# Varying a nanobody against the signal transduction protein TRAP

The target is the bacterial signal transduction protein TRAP: MSLTVNLYYTGKNGSAKRFIEAMINEGIVARIKAQPGNLKYDYFLSYEDPETVLLIDSWINQEALDKHHASDMMKEIAALRDKYDLHMKMERYKEDNGSHNDDHFLRK

The starting nanobody, numbered sequentially rather than by an antibody scheme: QLQLVESGGGLVQAGGSMRLSCAASGTITDYWMGWHRQAPGKQRELVAKILPSITYYDDSVKGRFTISRDNTKNTVYLQMNSLKVEDTAVYYCAAVFIYSGEIDYWGQGTQVTVSS

The two are predicted to dock like this:
Amino acid sequence: MSLTVNLYYTGKNGSAKRFIEAMINEGIVARIKAQPGNLKYDYFLSYEDPETVLLIDSWINQEALDKHHASDMMKEIAALRDKYDLHMKMERYKEDNGSHNDDHFLRK
Amino acid sequence: QLQLVESGGGLVQAGGSMRLSCAASGTITDYWMGWHRQAPGKQRELVAKILPSITYYDDSVKGRFTISRDNTKNTVYLQMNSLKVEDTAVYYCAAVFIYSGEIDYWGQGTQVTVSS
């Protein structure tokens, strides 16, 4: 069962955006996406609150997510979070094998 | 503000078994949960730690100790089998928030004494 974690990072004076830039420039995002079982690791900027960013972080199962959480990259990420003085909220979700009826609303 | 309370310690003969419990005051899903021990005159050392699906053991206890967790009861267990006198120590429960990288909370400890 796949898992998704939404991580909301809030900073000040544009620090959350600079955090994203550091994550990308230091190759951390690329390394995470290369980890077995990563399905998504995408950053989004909040339109209504420019000091908040969202990470959508999806994995094929709990084992893959646990291996990510046990990796040395977590120390690198924590150091960047502290450097940019970010405050974090998170939400955990499991896959919903919903109805194909929702497919009628998708544009191709 | 996670509070950790250990229980289950006591006196046991060498070769015996004992199960320690660590009850948390809140949700443990996003924590590395672990057991450390401190023998007389020694530094506190990691015994075992656990994520929901991954466990780690110190070599000195591998095969004899089993760490497990019940997220619905916010409780972590340490099953200790084939106990040796060298396992005598105060055992501490610890929690590390996955995103912090440092031990955030310690329990008060429970004494385990293994007699020959």

Every structure and every effect on binding described here comes from computation, not experiment.

## I98V

Suppose we swap in I98V: is that an upgrade for binding? Yes, a predicted upgrade. In the binder's CDR3 loop, valine rests against target H69 just as isoleucine does, and neighbouring binder Y99 now reaches H69 too. The smaller side chain may leave it room. This becomes the working design.

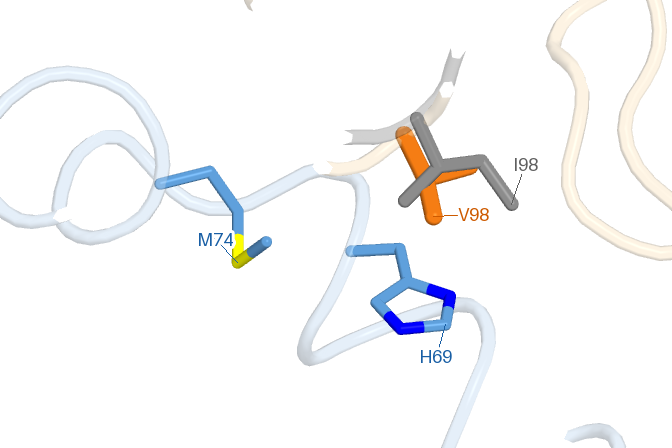
I98V beside target H69 and M74, with the old side chain gray, the new one orange and target residues blue. Each close-up shows one of several predicted models, with close polar atoms joined by dashes; some don't hold up in repeat predictions, and the text doesn't count them.

## D30Y

If the working design acquires D30Y, which way does binding move? Sharply downward, the prediction says. In CDR1, the aspartate touches target M90 and forms a salt bridge with target R92. Tyrosine gives up that charge and adds bulk, which may be costly in these surroundings, but the variant cannot be placed reliably on the target. D30 stays.

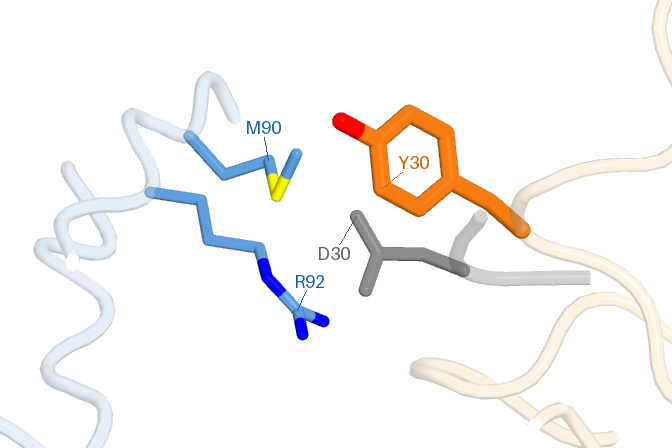
D30Y with target M90 and R92.

## G101L

After G101L, how well does this nanobody bind? It is predicted to bind less well. The CDR3 glycine has no steady partner, whereas leucine reaches target K75 and A78. Meanwhile, binder Y99 loses its packing against target H69, which may outweigh the gain here. The working design keeps glycine.

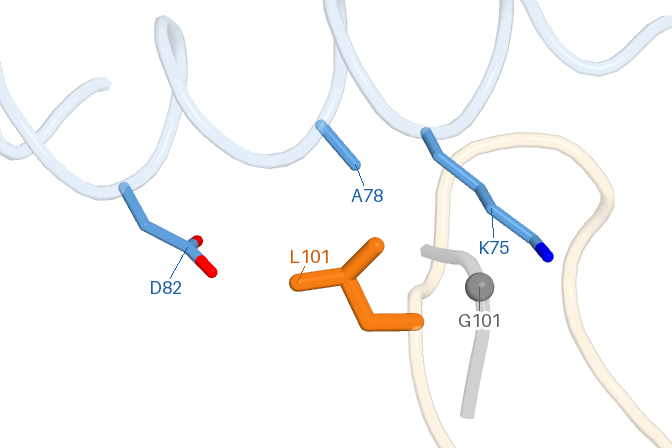
G101L with target K75, A78 and D82.

## T29F, D30F, I54Y and V98Y

Do T29F, D30F, I54Y and V98Y leave binding intact? No, they severely impair predicted binding. Aromatic rings replace the side chains facing target R92, M90, D66, K67 and H69, and no dependable binding arrangement emerges. Crowding is plausible, but no single substitution can be blamed, and none is kept.

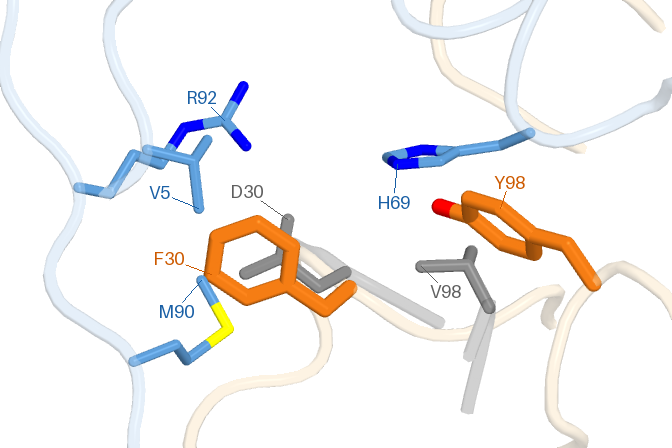
D30F and V98Y, overlaid on the earlier pose, with target H69, M90 and R92.

## S53G

What happens to binding in the S53G variant? It is expected to fall steeply. This CDR2 serine hydrogen-bonds to target D66 through both side-chain and backbone interactions. Glycine removes the hydroxyl and may loosen the loop, which could explain why its placement is uncertain. Serine is retained.

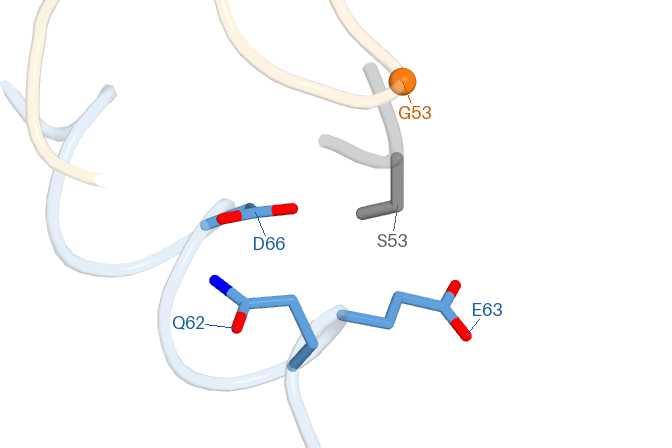
S53G with target Q62, E63 and D66.

## T29E, D30K, P52H and Y99M

How do T29E, D30K, P52H and Y99M affect the thermodynamic favourability of binding? Computed favourability drops a long way. The new contacts are unresolved, but D30K puts a positive charge where the binder paired with target R92. Y99M also removes a ring nestled among target L7, H69, M74, M88 and M90. Either could contribute, and the set is dropped.

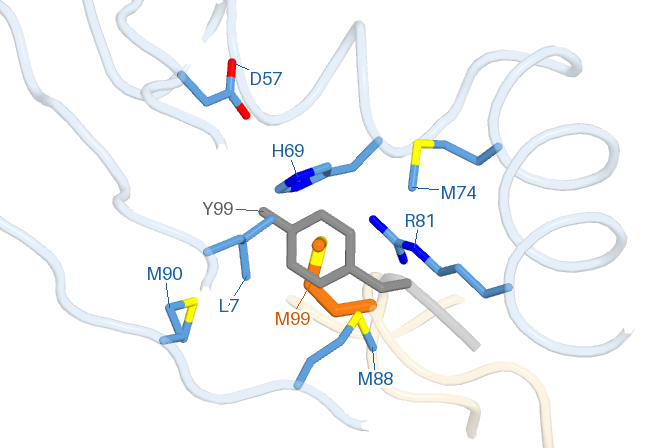
Y99M among target L7, H69, M74, M88 and M90.

## L51K, P52A, S53Y and I54E

Suppose CDR2 takes on L51K, P52A, S53Y and I54E: is that an upgrade? No, a large predicted downgrade. All the original residues contact target D66, with binder P52 also touching target Q62 and binder I54 touching target K67. Although the new charges look complementary to D66 and K67, no convincing complex forms. The loop stays as it was.

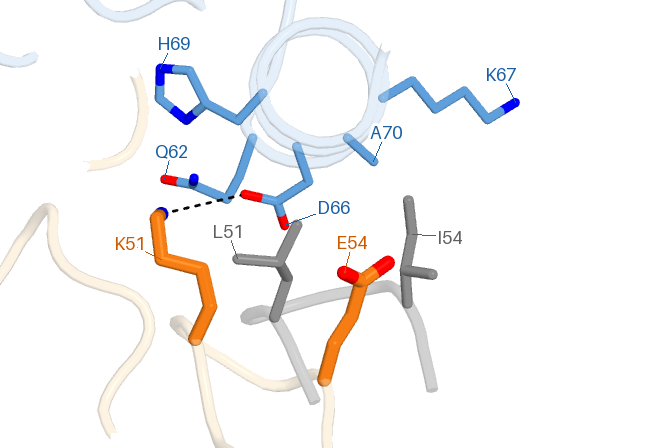
L51K and I54E with target D66, K67 and H69.

## L51Y

Were the working design to acquire L51Y, where would binding go? Far downward, by prediction. Leucine lies against target D66, and a longer, rigid tyrosine may not fit beside that helix. With no trustworthy pose for the variant, this remains an inference. Leucine stays.

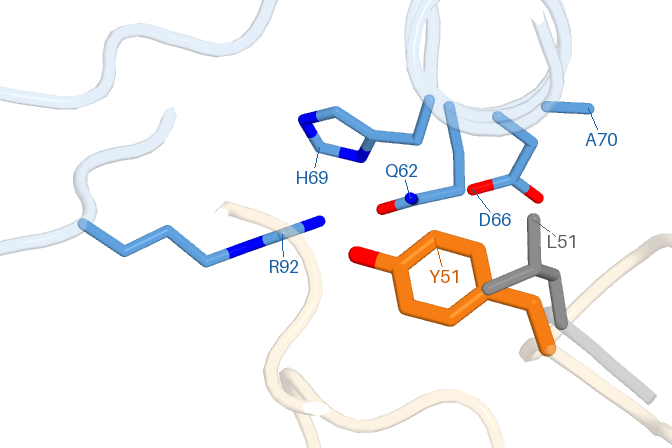
L51Y with target Q62, D66, H69 and A70.

## L51F, P52Q, V98I and Y99F

After L51F, P52Q, V98I and Y99F, how well does the nanobody bind? Much less well, as modelled. The set alters the packing against target Q62 and D66, reverses the helpful I98V, and removes the hydroxyl from a tyrosine that hydrogen-bonds to target H69. These effects cannot be separated, and the new pose is uncertain. Nothing carries forward.

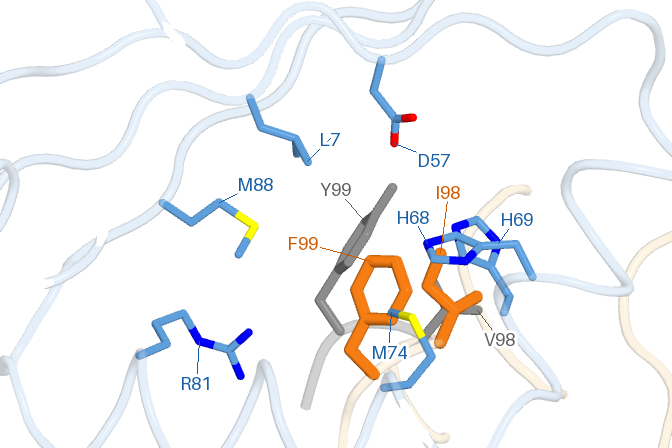
Y99F and V98I, overlaid on the earlier pose, with target L7, H69, M74 and R81.

## T29R

Does T29R leave binding intact? No, predicted binding is badly impaired. Threonine only grazes target R92, so there is little contact to lose. Arginine may instead be repelled by that like charge, though its position cannot be established. The substitution is discarded.

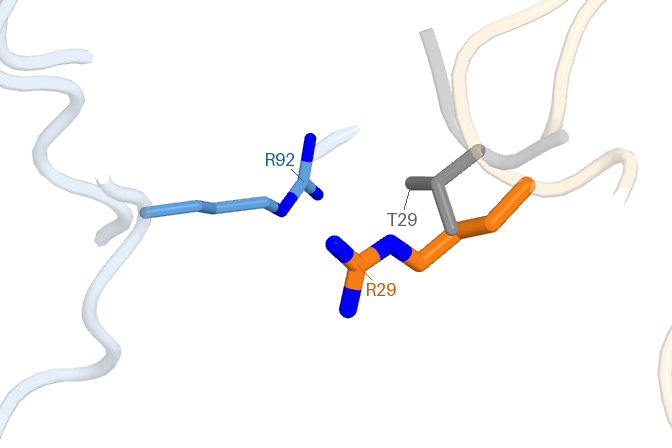
T29R with target R92.

## P52R

What happens to binding in the P52R variant? It is predicted to go down. Arginine keeps proline's contacts with target Q62 and D66 and adds a salt bridge to D66. However, it sits near the positive target R92, binder S53 loses its hydrogen bonds to D66, and binder D30 leaves target M90. The new salt bridge apparently cannot repay those costs, so proline stays.

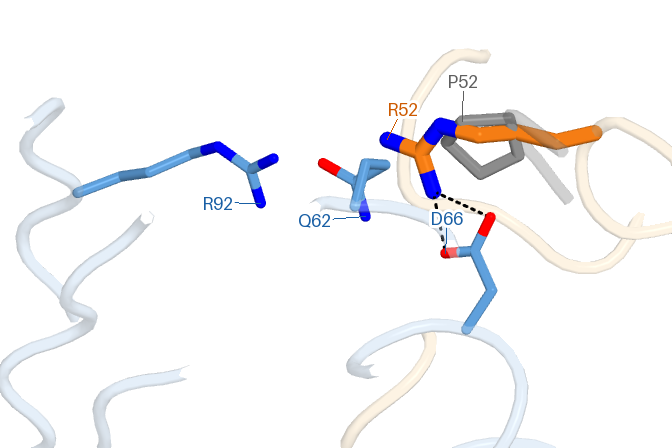
P52R with target Q62, D66 and R92.

## S53N

How does S53N affect the favourability of binding? It is essentially unaffected in the prediction. Asparagine preserves the hydrogen bonding to target D66 and also touches target E63. Taken with S53G, this suggests that a side chain able to bond with D66 is what matters. The working design keeps serine.

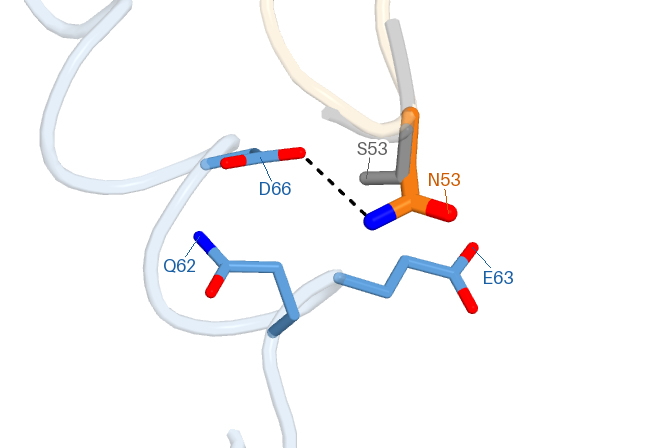
S53N with target Q62, E63 and D66.

## T29L, D30Y, V96Q and V98L

Suppose we swap in T29L, D30Y, V96Q and V98L: is that an upgrade? Yes, a large predicted upgrade, and this becomes the working design. Binder L29 still only brushes target R92, and binder Y30 keeps contact with target M90 without the salt bridge. Binder Q96 has no steady partner, while binder L98 still meets target H69.

Other contacts shift. Binder L51, F97 and Y99 gain packing against target H69, R81 and I77 respectively, while Y99 gives up its packing and hydrogen bond with H69. The interface may be settling into a better fit, but no one substitution can take the credit. D30Y, so damaging alone, is evidently acceptable in this company.

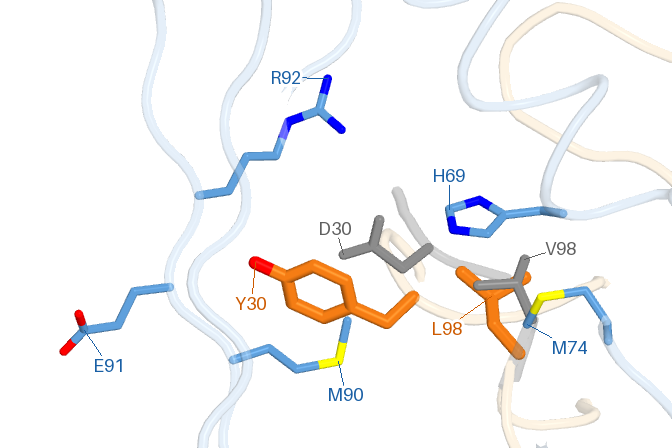
D30Y and V98L with target H69, M74, M90 and R92.

## L51H, I54Y, F97L and Y99L

If this working design acquires L51H, I54Y, F97L and Y99L, which way does binding move? Steeply downward, as computed, with no reliable pose. CDR3 loses the rings that cover target L7, M74, I77, R81, M88 and M90, while CDR2 gains rings beside target D66. Lost packing and crowding are both possible causes. The set is rejected.

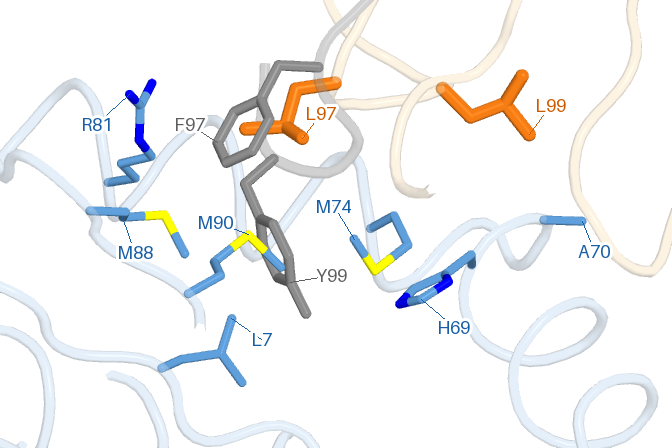
Y99L and F97L, overlaid on the earlier pose, with target L7, M74, R81, M88 and M90.

## Y99K

After Y99K, how well does the nanobody bind? Far less well, according to the prediction. Tyrosine occupies a hydrophobic patch formed by target L7, M74, I77 and M88. Lysine's contacts are unclear, but a flexible, charged chain is probably a poor replacement for a broad ring there. Y99 stays.

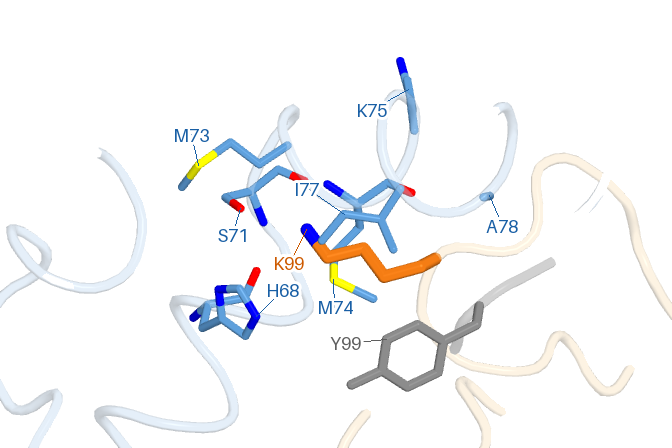
Y99K, overlaid on the earlier pose, with target M74, K75, I77 and A78.

## I54N

Does I54N leave binding intact? No, it is expected to weaken binding greatly. Isoleucine lies against target D66 and K67, and with asparagine the binder finds no clear placement. Charged residues also present carbon surfaces, which a branched hydrophobic side chain may cover better than an amide does. Isoleucine is kept.

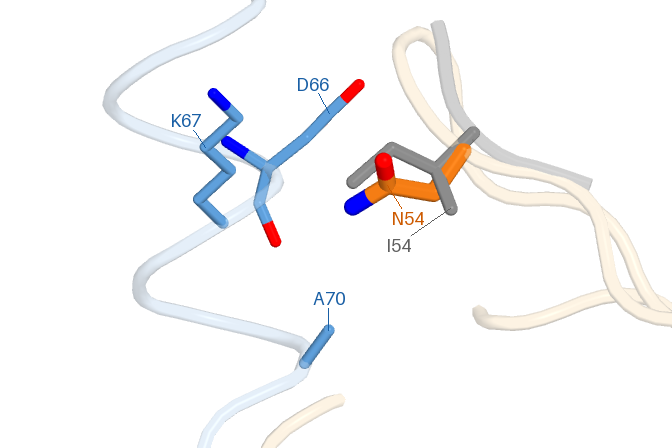
I54N, overlaid on the earlier pose, with target D66, K67 and A70.

## I54K

What happens to binding in the I54K variant? Predicted binding plunges, and the pose is again uncertain. Lysine could in principle pair with target D66, but it would also neighbour the positive target K67. Like I54N, this points to a need for isoleucine's nonpolar packing, and the working design is unchanged.

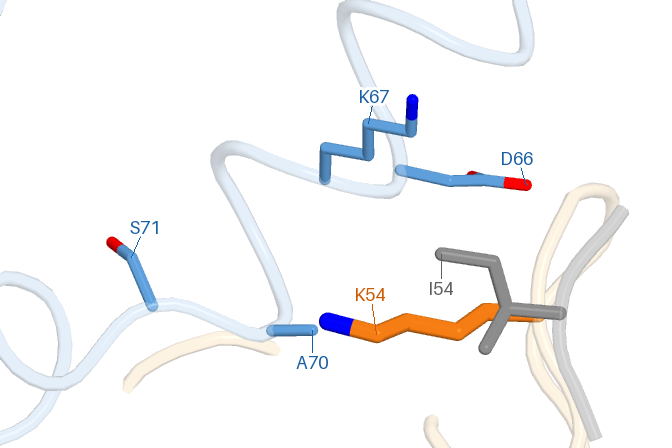
I54K, overlaid on the earlier pose, with target D66, K67, A70 and S71.

## G101L on the current working design

How does G101L affect the favourability of binding now? Computed favourability goes up, and the substitution is kept. Glycine only skims target A78, whereas leucine lies along target K75, A78 and A79.

Earlier, the same substitution missed A79 and cost binder Y99 its packing against target H69. That contact is already gone from this design, so leucine may now add helix coverage without a penalty.

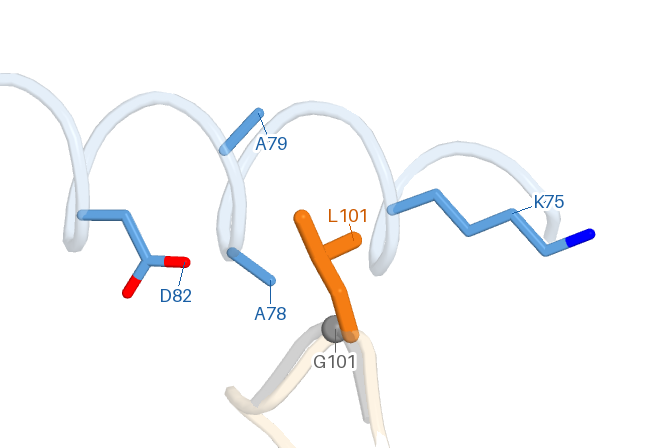
G101L with target K75, A78, A79 and D82.

## F97Y

Suppose we swap in F97Y: is that an upgrade? No, a large predicted downgrade. Phenylalanine sits against target R81, M88 and M90, while tyrosine keeps the methionines but loses R81. The added hydroxyl may be hard to accommodate and displace the ring. Phenylalanine stays.

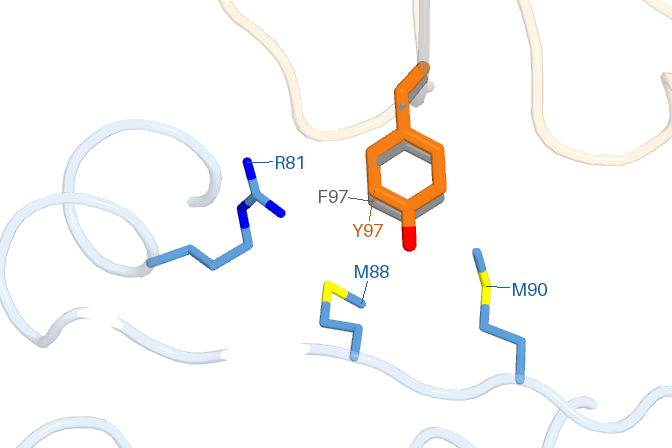
F97Y with target R81, M88 and M90.

## The resulting design

The best design overall carries T29L, D30Y, V96Q, I98L and G101L relative to the start. It is predicted to bind far better than the starting nanobody, and its interface is modelled with confidence.

Its sequence is: QLQLVESGGGLVQAGGSMRLSCAASGTILYYWMGWHRQAPGKQRELVAKILPSITYYDDSVKGRFTISRDNTKNTVYLQMNSLKVEDTAVYYCAAQFLYSLEIDYWGQGTQVTVSS

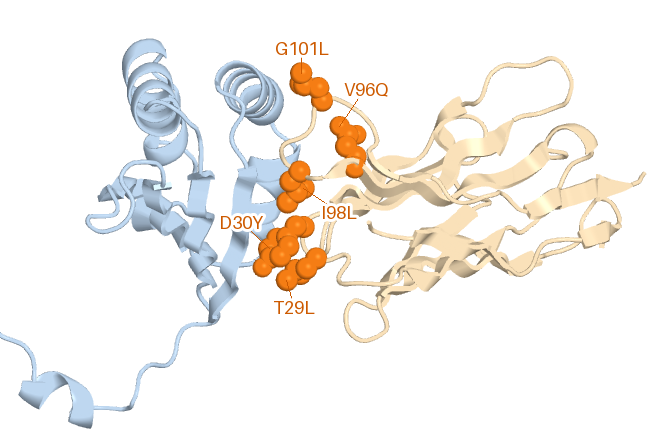
The whole final complex, with the target pale blue, the binder pale orange and side chains that differ from the start as orange spheres.

## What TRAP wants from a binder

The predictions favour an aromatic core in CDR3. Binder F97 covers target R81, M88 and M90, while binder Y99 sits among target L7, M74, I77 and M88 and makes a backbone hydrogen bond to R81. Aliphatic side chains suit the flanks, with binder L98 against target H69 and binder L101 along target K75, A78 and A79.

In CDR2, they favour nonpolar L51, P52 and I54 gathered around target D66, with serine or asparagine at binder position 53 to hydrogen-bond to it. In CDR1, L29 and Y30 can cover the target strand bearing M90 and R92 without a salt bridge. Both Y30 and L101 depend on the surrounding sequence, however, and fare poorly in an earlier design.

The predictions argue against arginine at binder positions 29 and 52, tyrosine at 51 and 97, glycine at 53, polar or charged residues at 54, and lysine at 99. Even beside this target's charged residues, they favour well-fitted packing and preserved hydrogen bonds to D66 over added charge.